Nanobody design against a bacterial glycosyl transferase

Target, a bacterial glycosyl transferase or possibly one domain of it: MEVKLFQKTQRDLAVSVNLVIDTYWEDGISESKMVEMIQKLYINNESKFLKNGKYTTVLRQQCGKRRLEVVSRVLNMDQMTASQSMYL

Starting nanobody, numbered sequentially rather than by an antibody scheme: EVQLLESGGGEVQPGGSLRLSCAASGFTLSDSLVSWYRQAPGKQREWVSTISFNGLILYAESVKGRFTISRDNAKNTLYLQMSSLRAEDTAVYYCAKAKSWGTGGAGREDYYGYWGQGTLVTVKP

The structures and changes in binding described here were all predicted by computation, not measured.

1. In the starting binder, p.Gly104Thr reduced predicted binding. Gly104, in CDR3, had made a backbone hydrogen bond to the target's Asp22. The mutant could not be placed reliably on the target, so its contacts were unknown. Threonine permits fewer backbone conformations than glycine and may have suited this version of the loop poorly. The starting nanobody remained the template, the best design so far and the basis for the next.

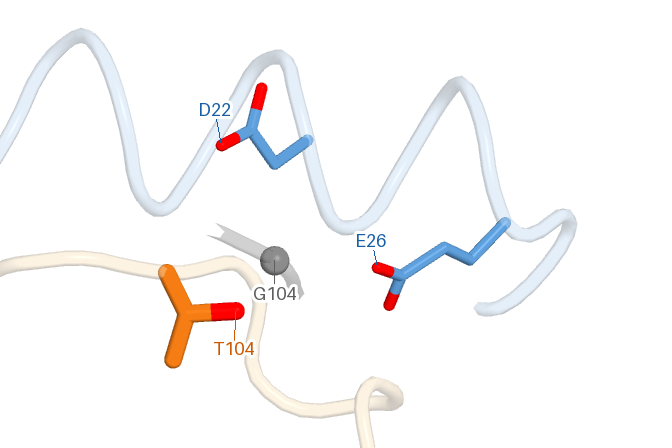
Close-up of p.Gly104Thr, with the old residue in gray, the new side chain in orange and the target's Asp22 and Glu26 in blue. These views use one predicted model apiece and draw its polar contacts as dashes; the discussion ignores those that don't recur across predictions.

2. With p.Tyr59Ser and p.Ala106Tyr, the design ranked far below the template in predicted binding. Tyr59 in CDR2 had only grazed the target's Gly28 and Ile29, whereas Ala106 in CDR3 had rested against target Leu19 and hydrogen-bonded through its backbone to target Thr23. No dependable complex emerged. A tyrosine ring may have been too large for the alanine's place against the helix, although the mutations were not separated. Neither was kept.

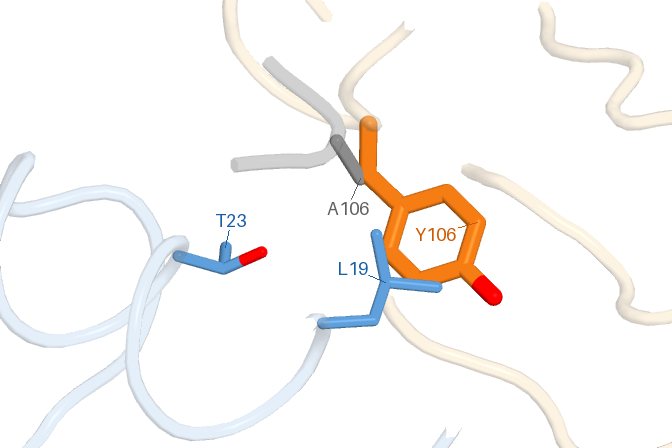
The p.Ala106Tyr mutation beside target Leu19 and Thr23, with the variant laid onto the earlier design's pose.

3. Carrying p.Leu56Phe and p.Gly105His, the binder was expected to underperform the template by a wide margin. Leu56 in CDR2 had occupied a largely hydrophobic patch formed by the target's Ser16, Leu19, Val20 and Met37. The backbone of Gly105 in CDR3 had hydrogen-bonded to target Glu26. Both mutations added bulk at the interface, but the new binding mode was uncertain and either could have caused the loss. Both were dropped.

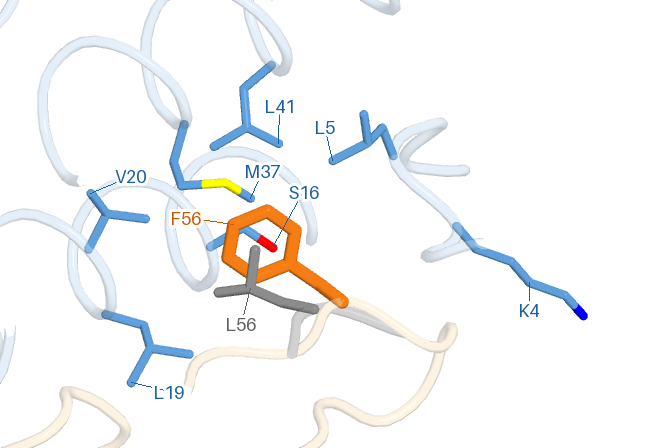
The p.Leu56Phe mutation among target residues including Ser16, Leu19, Val20 and Met37.

4. In the p.Gly105Asn variant, predicted recognition of the target was far poorer than in the template. The model gave no trustworthy placement, leaving the fate of the backbone bond to target Glu26 unknown. Since even a modest polar side chain was so costly, this position probably depended on glycine's small size or conformational freedom. Gly105 stayed.

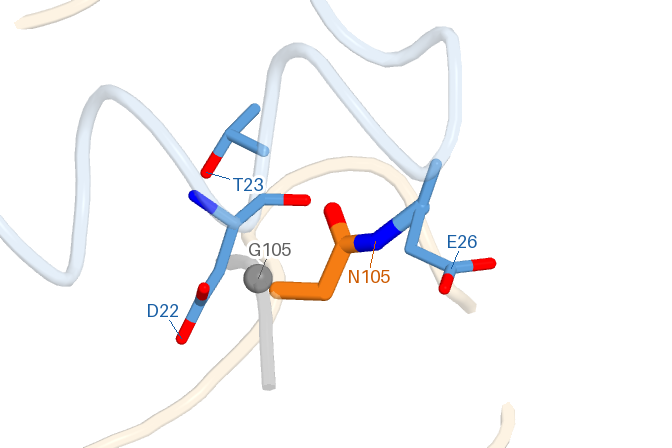
The p.Gly105Asn mutation with target Asp22, Thr23 and Glu26.

5. After p.Gly104Arg, the computed affinity was lower. In principle, arginine could have paired with the target's acidic Asp22, to which the glycine backbone had bonded, but no reliable structure emerged to support this. An opposite charge nearby was not enough, and the template was unchanged.

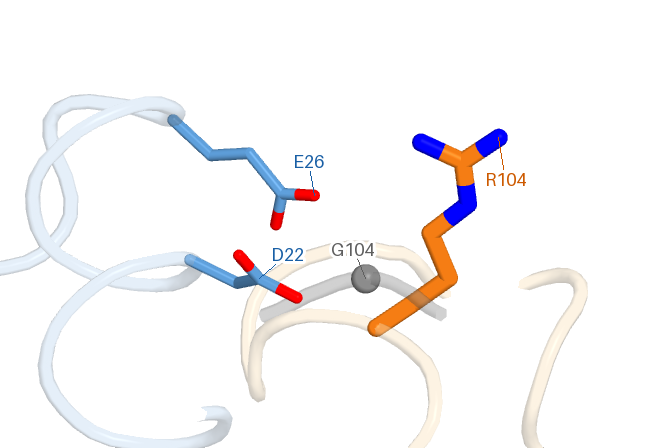
The p.Gly104Arg mutation near target Asp22 and Glu26.

6. In this binder, p.Ala106Pro weakened modelled binding. The alanine had touched target Leu19 and made a backbone hydrogen bond to target Thr23, while the mutant's position on the target was unresolved. Proline restricts the backbone and lacks an amide hydrogen, either of which could have disturbed a segment that bound through its main chain. The mutation was discarded.

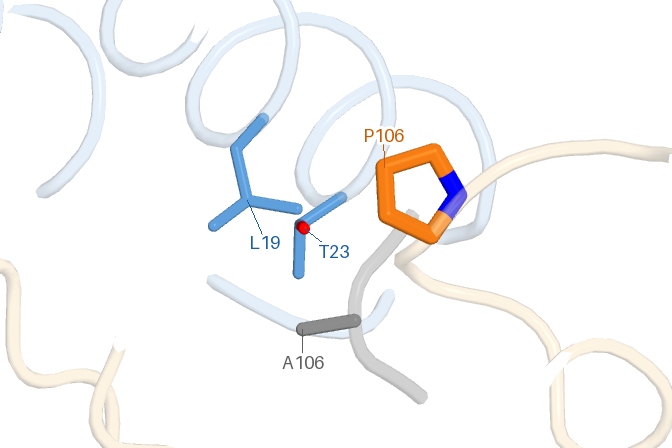
The p.Ala106Pro variant laid onto the earlier design's pose, with target Leu19 and Thr23.

7. With p.Gly107Ala, the design ranked above the template as a predicted binder. Gly107 in CDR3 had lacked a stable target contact, but Ala107 made a backbone hydrogen bond to target Glu26. The binder's Arg108 also gained a backbone bond to that glutamate and packed against it. In exchange, the binder lost the bonds from Gly104 to target Asp22 and from framework Glu61 to the backbone of target Ser30, along with the contact between Ala106 and target Leu19. Because the new bonds came from the main chain, the methyl group probably acted by shaping the loop. This design became the template.

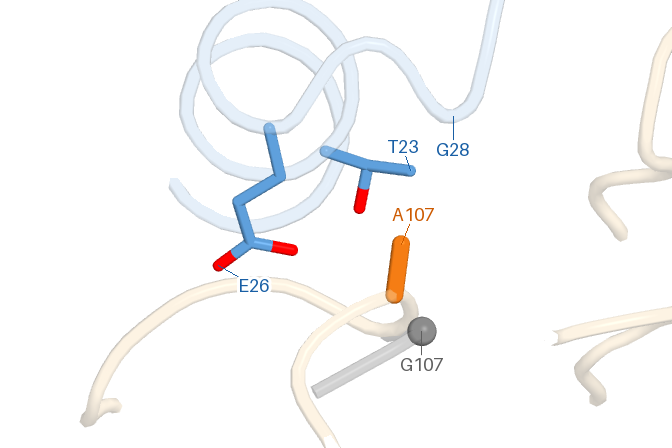
The p.Gly107Ala mutation with target Thr23, Glu26 and Gly28.

8. With p.Phe53Pro and p.Gly105Arg included, the binder was predicted to fall short of the template. Phe53 in CDR2 had lain against the target's Asp12 and Val15, and proline kept neither contact. Arg105 formed salt bridges with target Asp22 and Glu26 but also approached the positively charged target Arg67. Other contacts appeared, including a salt bridge from binder Arg108 to Glu26, yet binder residues 105 to 107 lost their backbone bonds to the target. The new charge pairs apparently could not repay these combined losses, and neither mutation was kept.

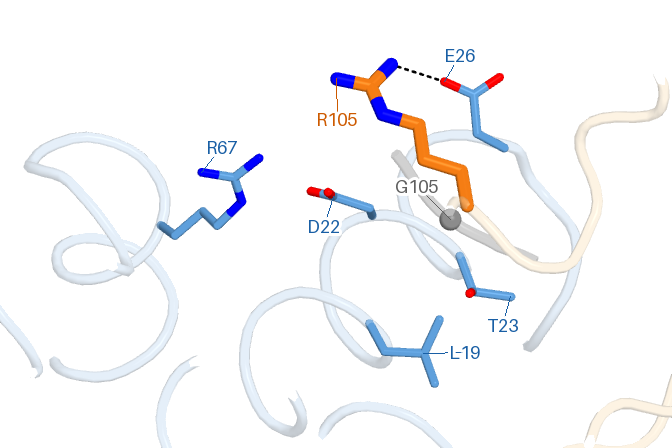
The p.Gly105Arg mutation among target Leu19, Asp22, Thr23, Glu26 and Arg67.

9. In the p.Gly104Arg variant, now built alongside Ala107, computed recognition was about equal to that of the template. Glycine and arginine alike only brushed the target's Leu19, Asp22 and Glu26. The penalty seen in design 5 may have vanished because position 104 no longer had a backbone bond to lose. The template retained glycine.

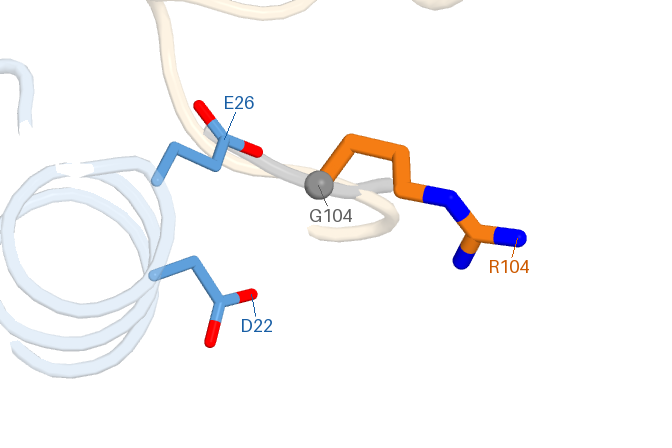
The p.Gly104Arg mutation shown with target Asp22 and Glu26.

10. After p.Glu109Pro and p.Tyr111Lys, the predicted affinity was higher. Neither CDR3 position held a lasting target contact before or after, although binder Glu61 regained its bond to the backbone of target Ser30. Direct contacts therefore explained little. Proline may have stiffened the loop, and a more positive net charge may have suited the target's acidic Asp22 and Glu26. Both mutations entered the template, their separate contributions unknown.

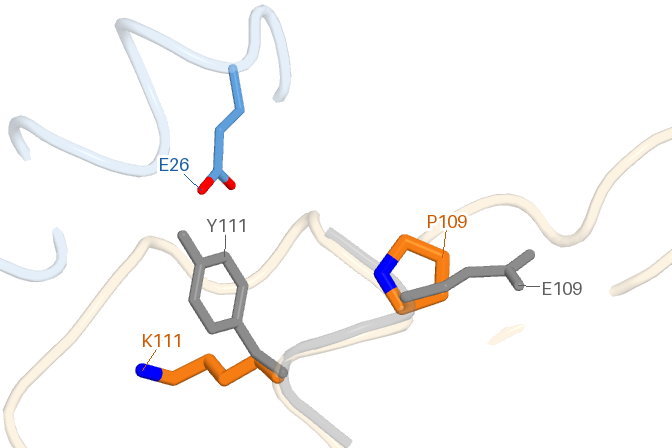
The p.Tyr111Lys and p.Glu109Pro mutations with target Glu26.

11. In this binder, p.Phe53Tyr boosted predicted binding. Tyrosine preserved the ring's packing against the target's Asp12 and Val15 and added a hydrogen bond to Asp12. A phenolic hydroxyl is a good donor to a carboxylate, so the gain plausibly came from adding a polar interaction without giving up the existing fit. Tyr53 was carried forward.

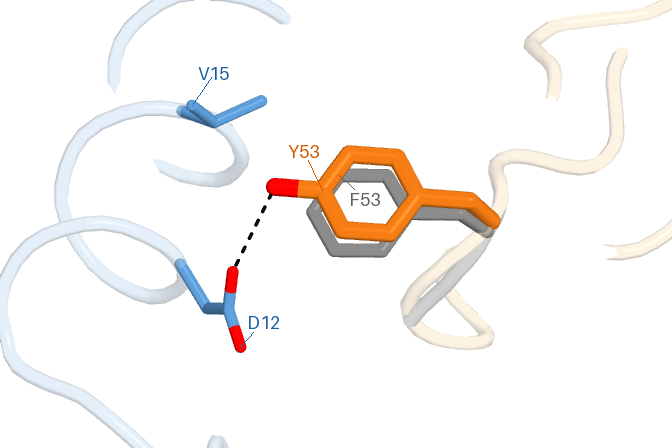
The p.Phe53Tyr mutation beside target Asp12 and Val15.

12. With p.Gly104Thr, the design ranked alongside the template in modelled binding. Where glycine had made only glancing contact, threonine packed against target Asn18 and Asp22 and hydrogen-bonded to the latter. Target Glu26 gained a backbone bond from binder Ala106 and a salt bridge with binder Lys111, but lost its bond to binder Gly105. In CDR2, Asn54 and Leu56 lost packing against target Gln7 and Val20, respectively. Gains and losses seemed to cancel, and the template stood.

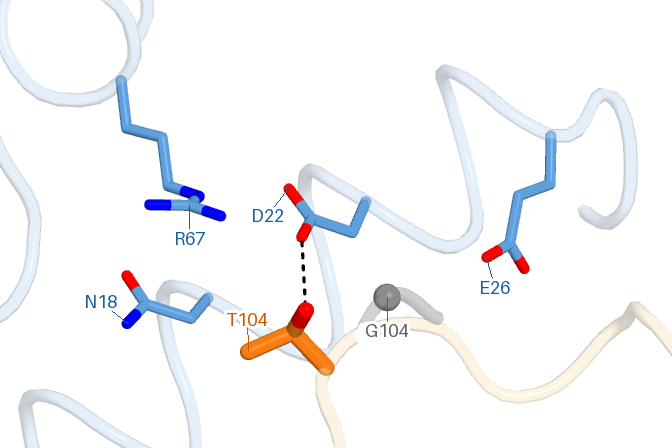
The p.Gly104Thr mutation with target Asn18, Asp22, Glu26 and Arg67.

13. Carrying p.Trp101Pro, the binder was expected to track the template closely. Trp101 in CDR3 had leaned on target Val15 in the starting complex but had no persistent contact in the current template, and proline only skimmed that valine. The large ring thus appeared dispensable, although removing it brought no advantage. The mutation was not adopted.

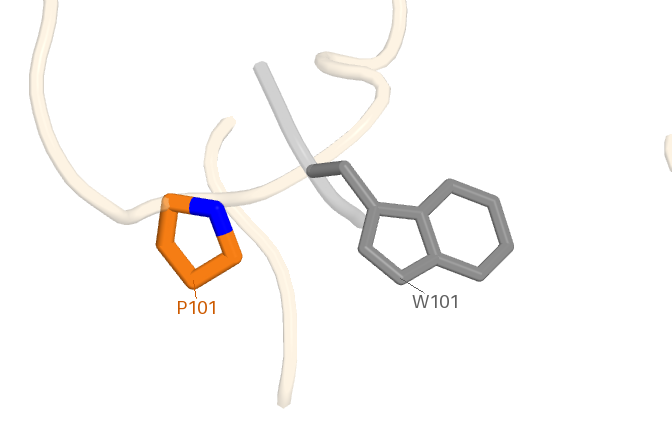
The p.Trp101Pro mutation, with the old binder laid onto the new pose and no target residue close enough to draw.

14. In the p.Arg108Lys variant, predicted recognition essentially matched that of the template. Both residues packed against target Glu26 and hydrogen-bonded to it through the backbone. These interactions evidently did not require arginine's guanidinium group, since another long, basic side chain served as well. Arg108 was left in place.

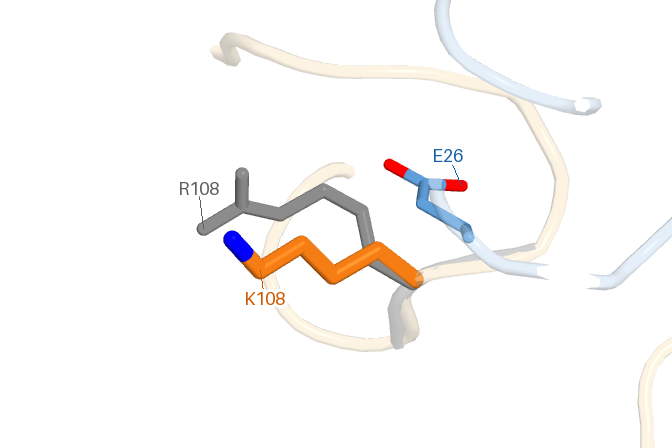
The p.Arg108Lys mutation next to target Glu26.

15. After p.Tyr53Phe, p.Gly104Arg, p.Ala107Gly and p.Lys111Tyr, the computed affinity was far lower. Phe53 kept its packing but lost the hydrogen bond to target Asp12, and binder residues 105 to 107 lost their backbone bonds to target Thr23 and Glu26. Arg104 reached the backbone of target Gln61, while Tyr111 found no stable partner. Some new packing appeared on the target's Val15, Leu19 and Val20. The loss was consistent with undoing earlier gains, although no single mutation could be blamed. All were discarded.

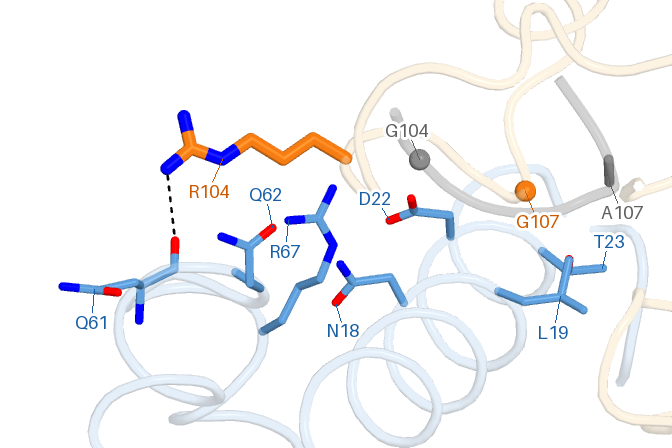
The p.Ala107Gly and p.Gly104Arg mutations, with the old binder laid onto the new pose, near target residues including Asp22, Thr23 and Gln61.

16. In this binder, p.Gly105Lys sharply reduced predicted binding. Lysine lay against target Asp22 but came close to the like charge of target Arg67. The backbone bond from position 105 to target Glu26 disappeared, as did those from binder Ala106 to target Thr23 and binder Ala107 to Glu26. Repulsion may have contributed, but neutral asparagine had also fared badly here. The more general inference was that a side chain at 105 disrupted the fit of the loop. Glycine was retained.

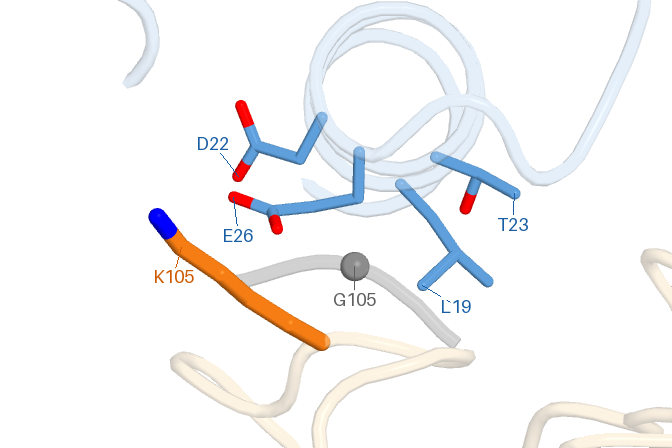
The p.Gly105Lys mutation among target Leu19, Asp22, Thr23 and Glu26.

17. With p.Ala106Thr, the design ranked below the template in computed binding. Threonine kept the backbone bond to target Thr23 and added a side-chain bond to it. In CDR2, however, Leu56 lost its packing against target Met37, and Leu58 against target Leu19. Together with the proline and tyrosine designs, this suggested that position 106 had little room for anything larger than alanine, even when an extra hydrogen bond was available. The template did not change.

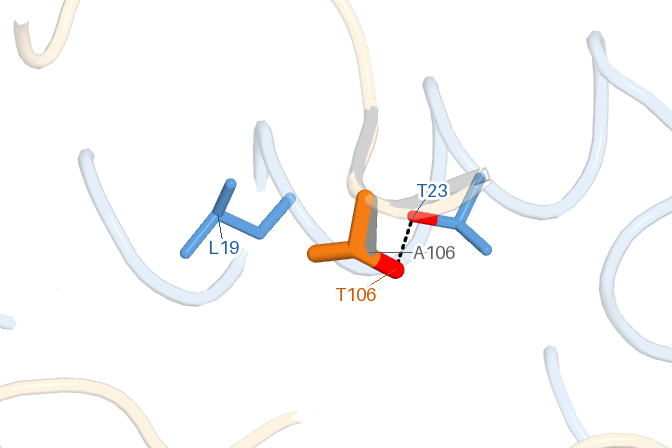
The p.Ala106Thr mutation beside target Leu19 and Thr23.

18. With p.Trp101Pro, p.Gly102Tyr, p.Gly104Thr and p.Gly113Asp included in CDR3, the binder was predicted to outbind the template. Thr104 again packed against target Asn18 and Asp22 and bonded to Asp22. As in design 12, target Glu26 exchanged its bond to binder Gly105 for a backbone bond from Ala106 and a salt bridge with Lys111, and binder Leu56 lost its packing on target Val20. The other mutated positions had lacked stable contacts and gained little: Pro101 grazed target Val15, Tyr102 grazed target Arg11 and Val15, and Asp113 remained unengaged. Since Pro101 and Thr104 had each been neutral on this template, the gain presumably arose from Tyr102, Asp113 or the combination, and the contacts did not settle which. All four were kept.

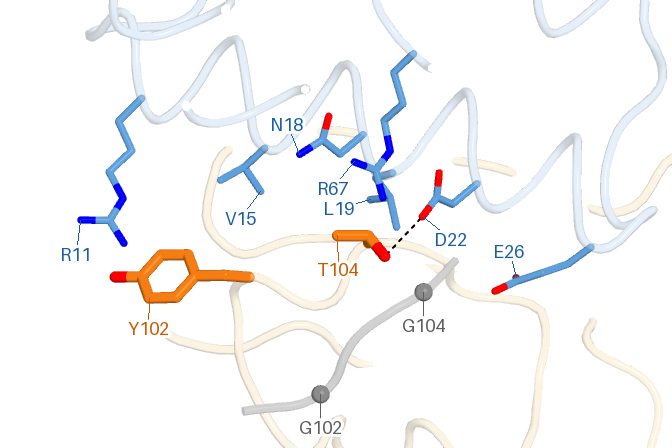
The p.Gly104Thr and p.Gly102Tyr mutations with target residues including Arg11, Val15, Asn18, Asp22 and Glu26.

19. After p.Tyr59Lys, the predicted affinity was about the same. Both side chains made only marginal contact with the target's Gly28 and Ile29, and the mutation was not kept. Tolerance of so different a residue hinted that the large loss in design 2 owed more to position 106, although serine at 59 was never tested alone.

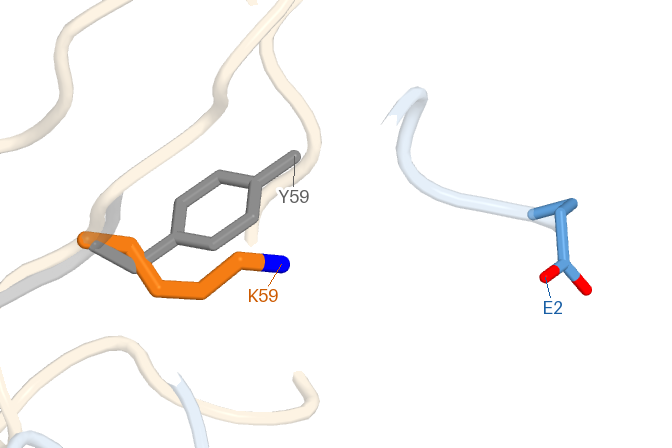
The p.Tyr59Lys mutation with target Glu2.

Design 18 was the best overall, with a confidently modelled interface and far better predicted binding than the starting nanobody. It carried p.Phe53Tyr, p.Trp101Pro, p.Gly102Tyr, p.Gly104Thr, p.Gly107Ala, p.Glu109Pro, p.Tyr111Lys and p.Gly113Asp.

Final sequence: EVQLLESGGGEVQPGGSLRLSCAASGFTLSDSLVSWYRQAPGKQREWVSTISYNGLILYAESVKGRFTISRDNAKNTLYLQMSSLRAEDTAVYYCAKAKSPYTTGAARPDKYDYWGQGTLVTVKP

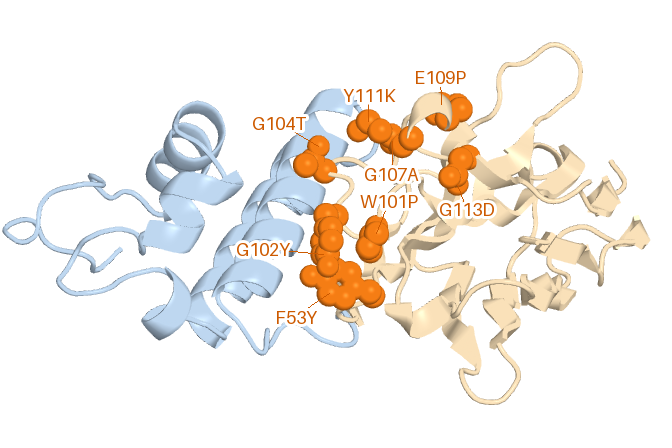
The whole final complex, with the target in pale blue, the binder in pale orange and the side chains that differ from the start as orange spheres.

Against this target, the predictions favored hydrophobic packing bordered by hydrogen bonds. The binder's Leu33, Leu56 and Leu58 gathered around target Leu19, with the latter two also reaching target Met37, while framework Trp47 covered target Thr23, Gly28 and Ile29. Binder Asn54 bonded to target Gln7, Asp12 and Ser16, and binder Glu61 to target Ser30. None of these binder residues was mutated alone, so their importance was inferred from the modelled contacts. At binder position 53, the preference was for an aromatic ring with a hydroxyl for target Asp12.

In CDR3, the predictions favored small residues that brought the backbone up to target Thr23 and Glu26: glycine at 105 and alanine at 106 and 107. Arginine or lysine served at 108, and Pro109 with Lys111 helped as a pair, the lysine eventually forming a salt bridge with Glu26. Threonine at 104 engaged target Asn18 and Asp22 but was part of a gain only together with Pro101, Tyr102 and Asp113. The predictions argued against adding a side chain at 105, enlarging 106, or accepting new salt bridges and hydrogen bonds at the expense of the loop's backbone bonds and the packing of CDR2.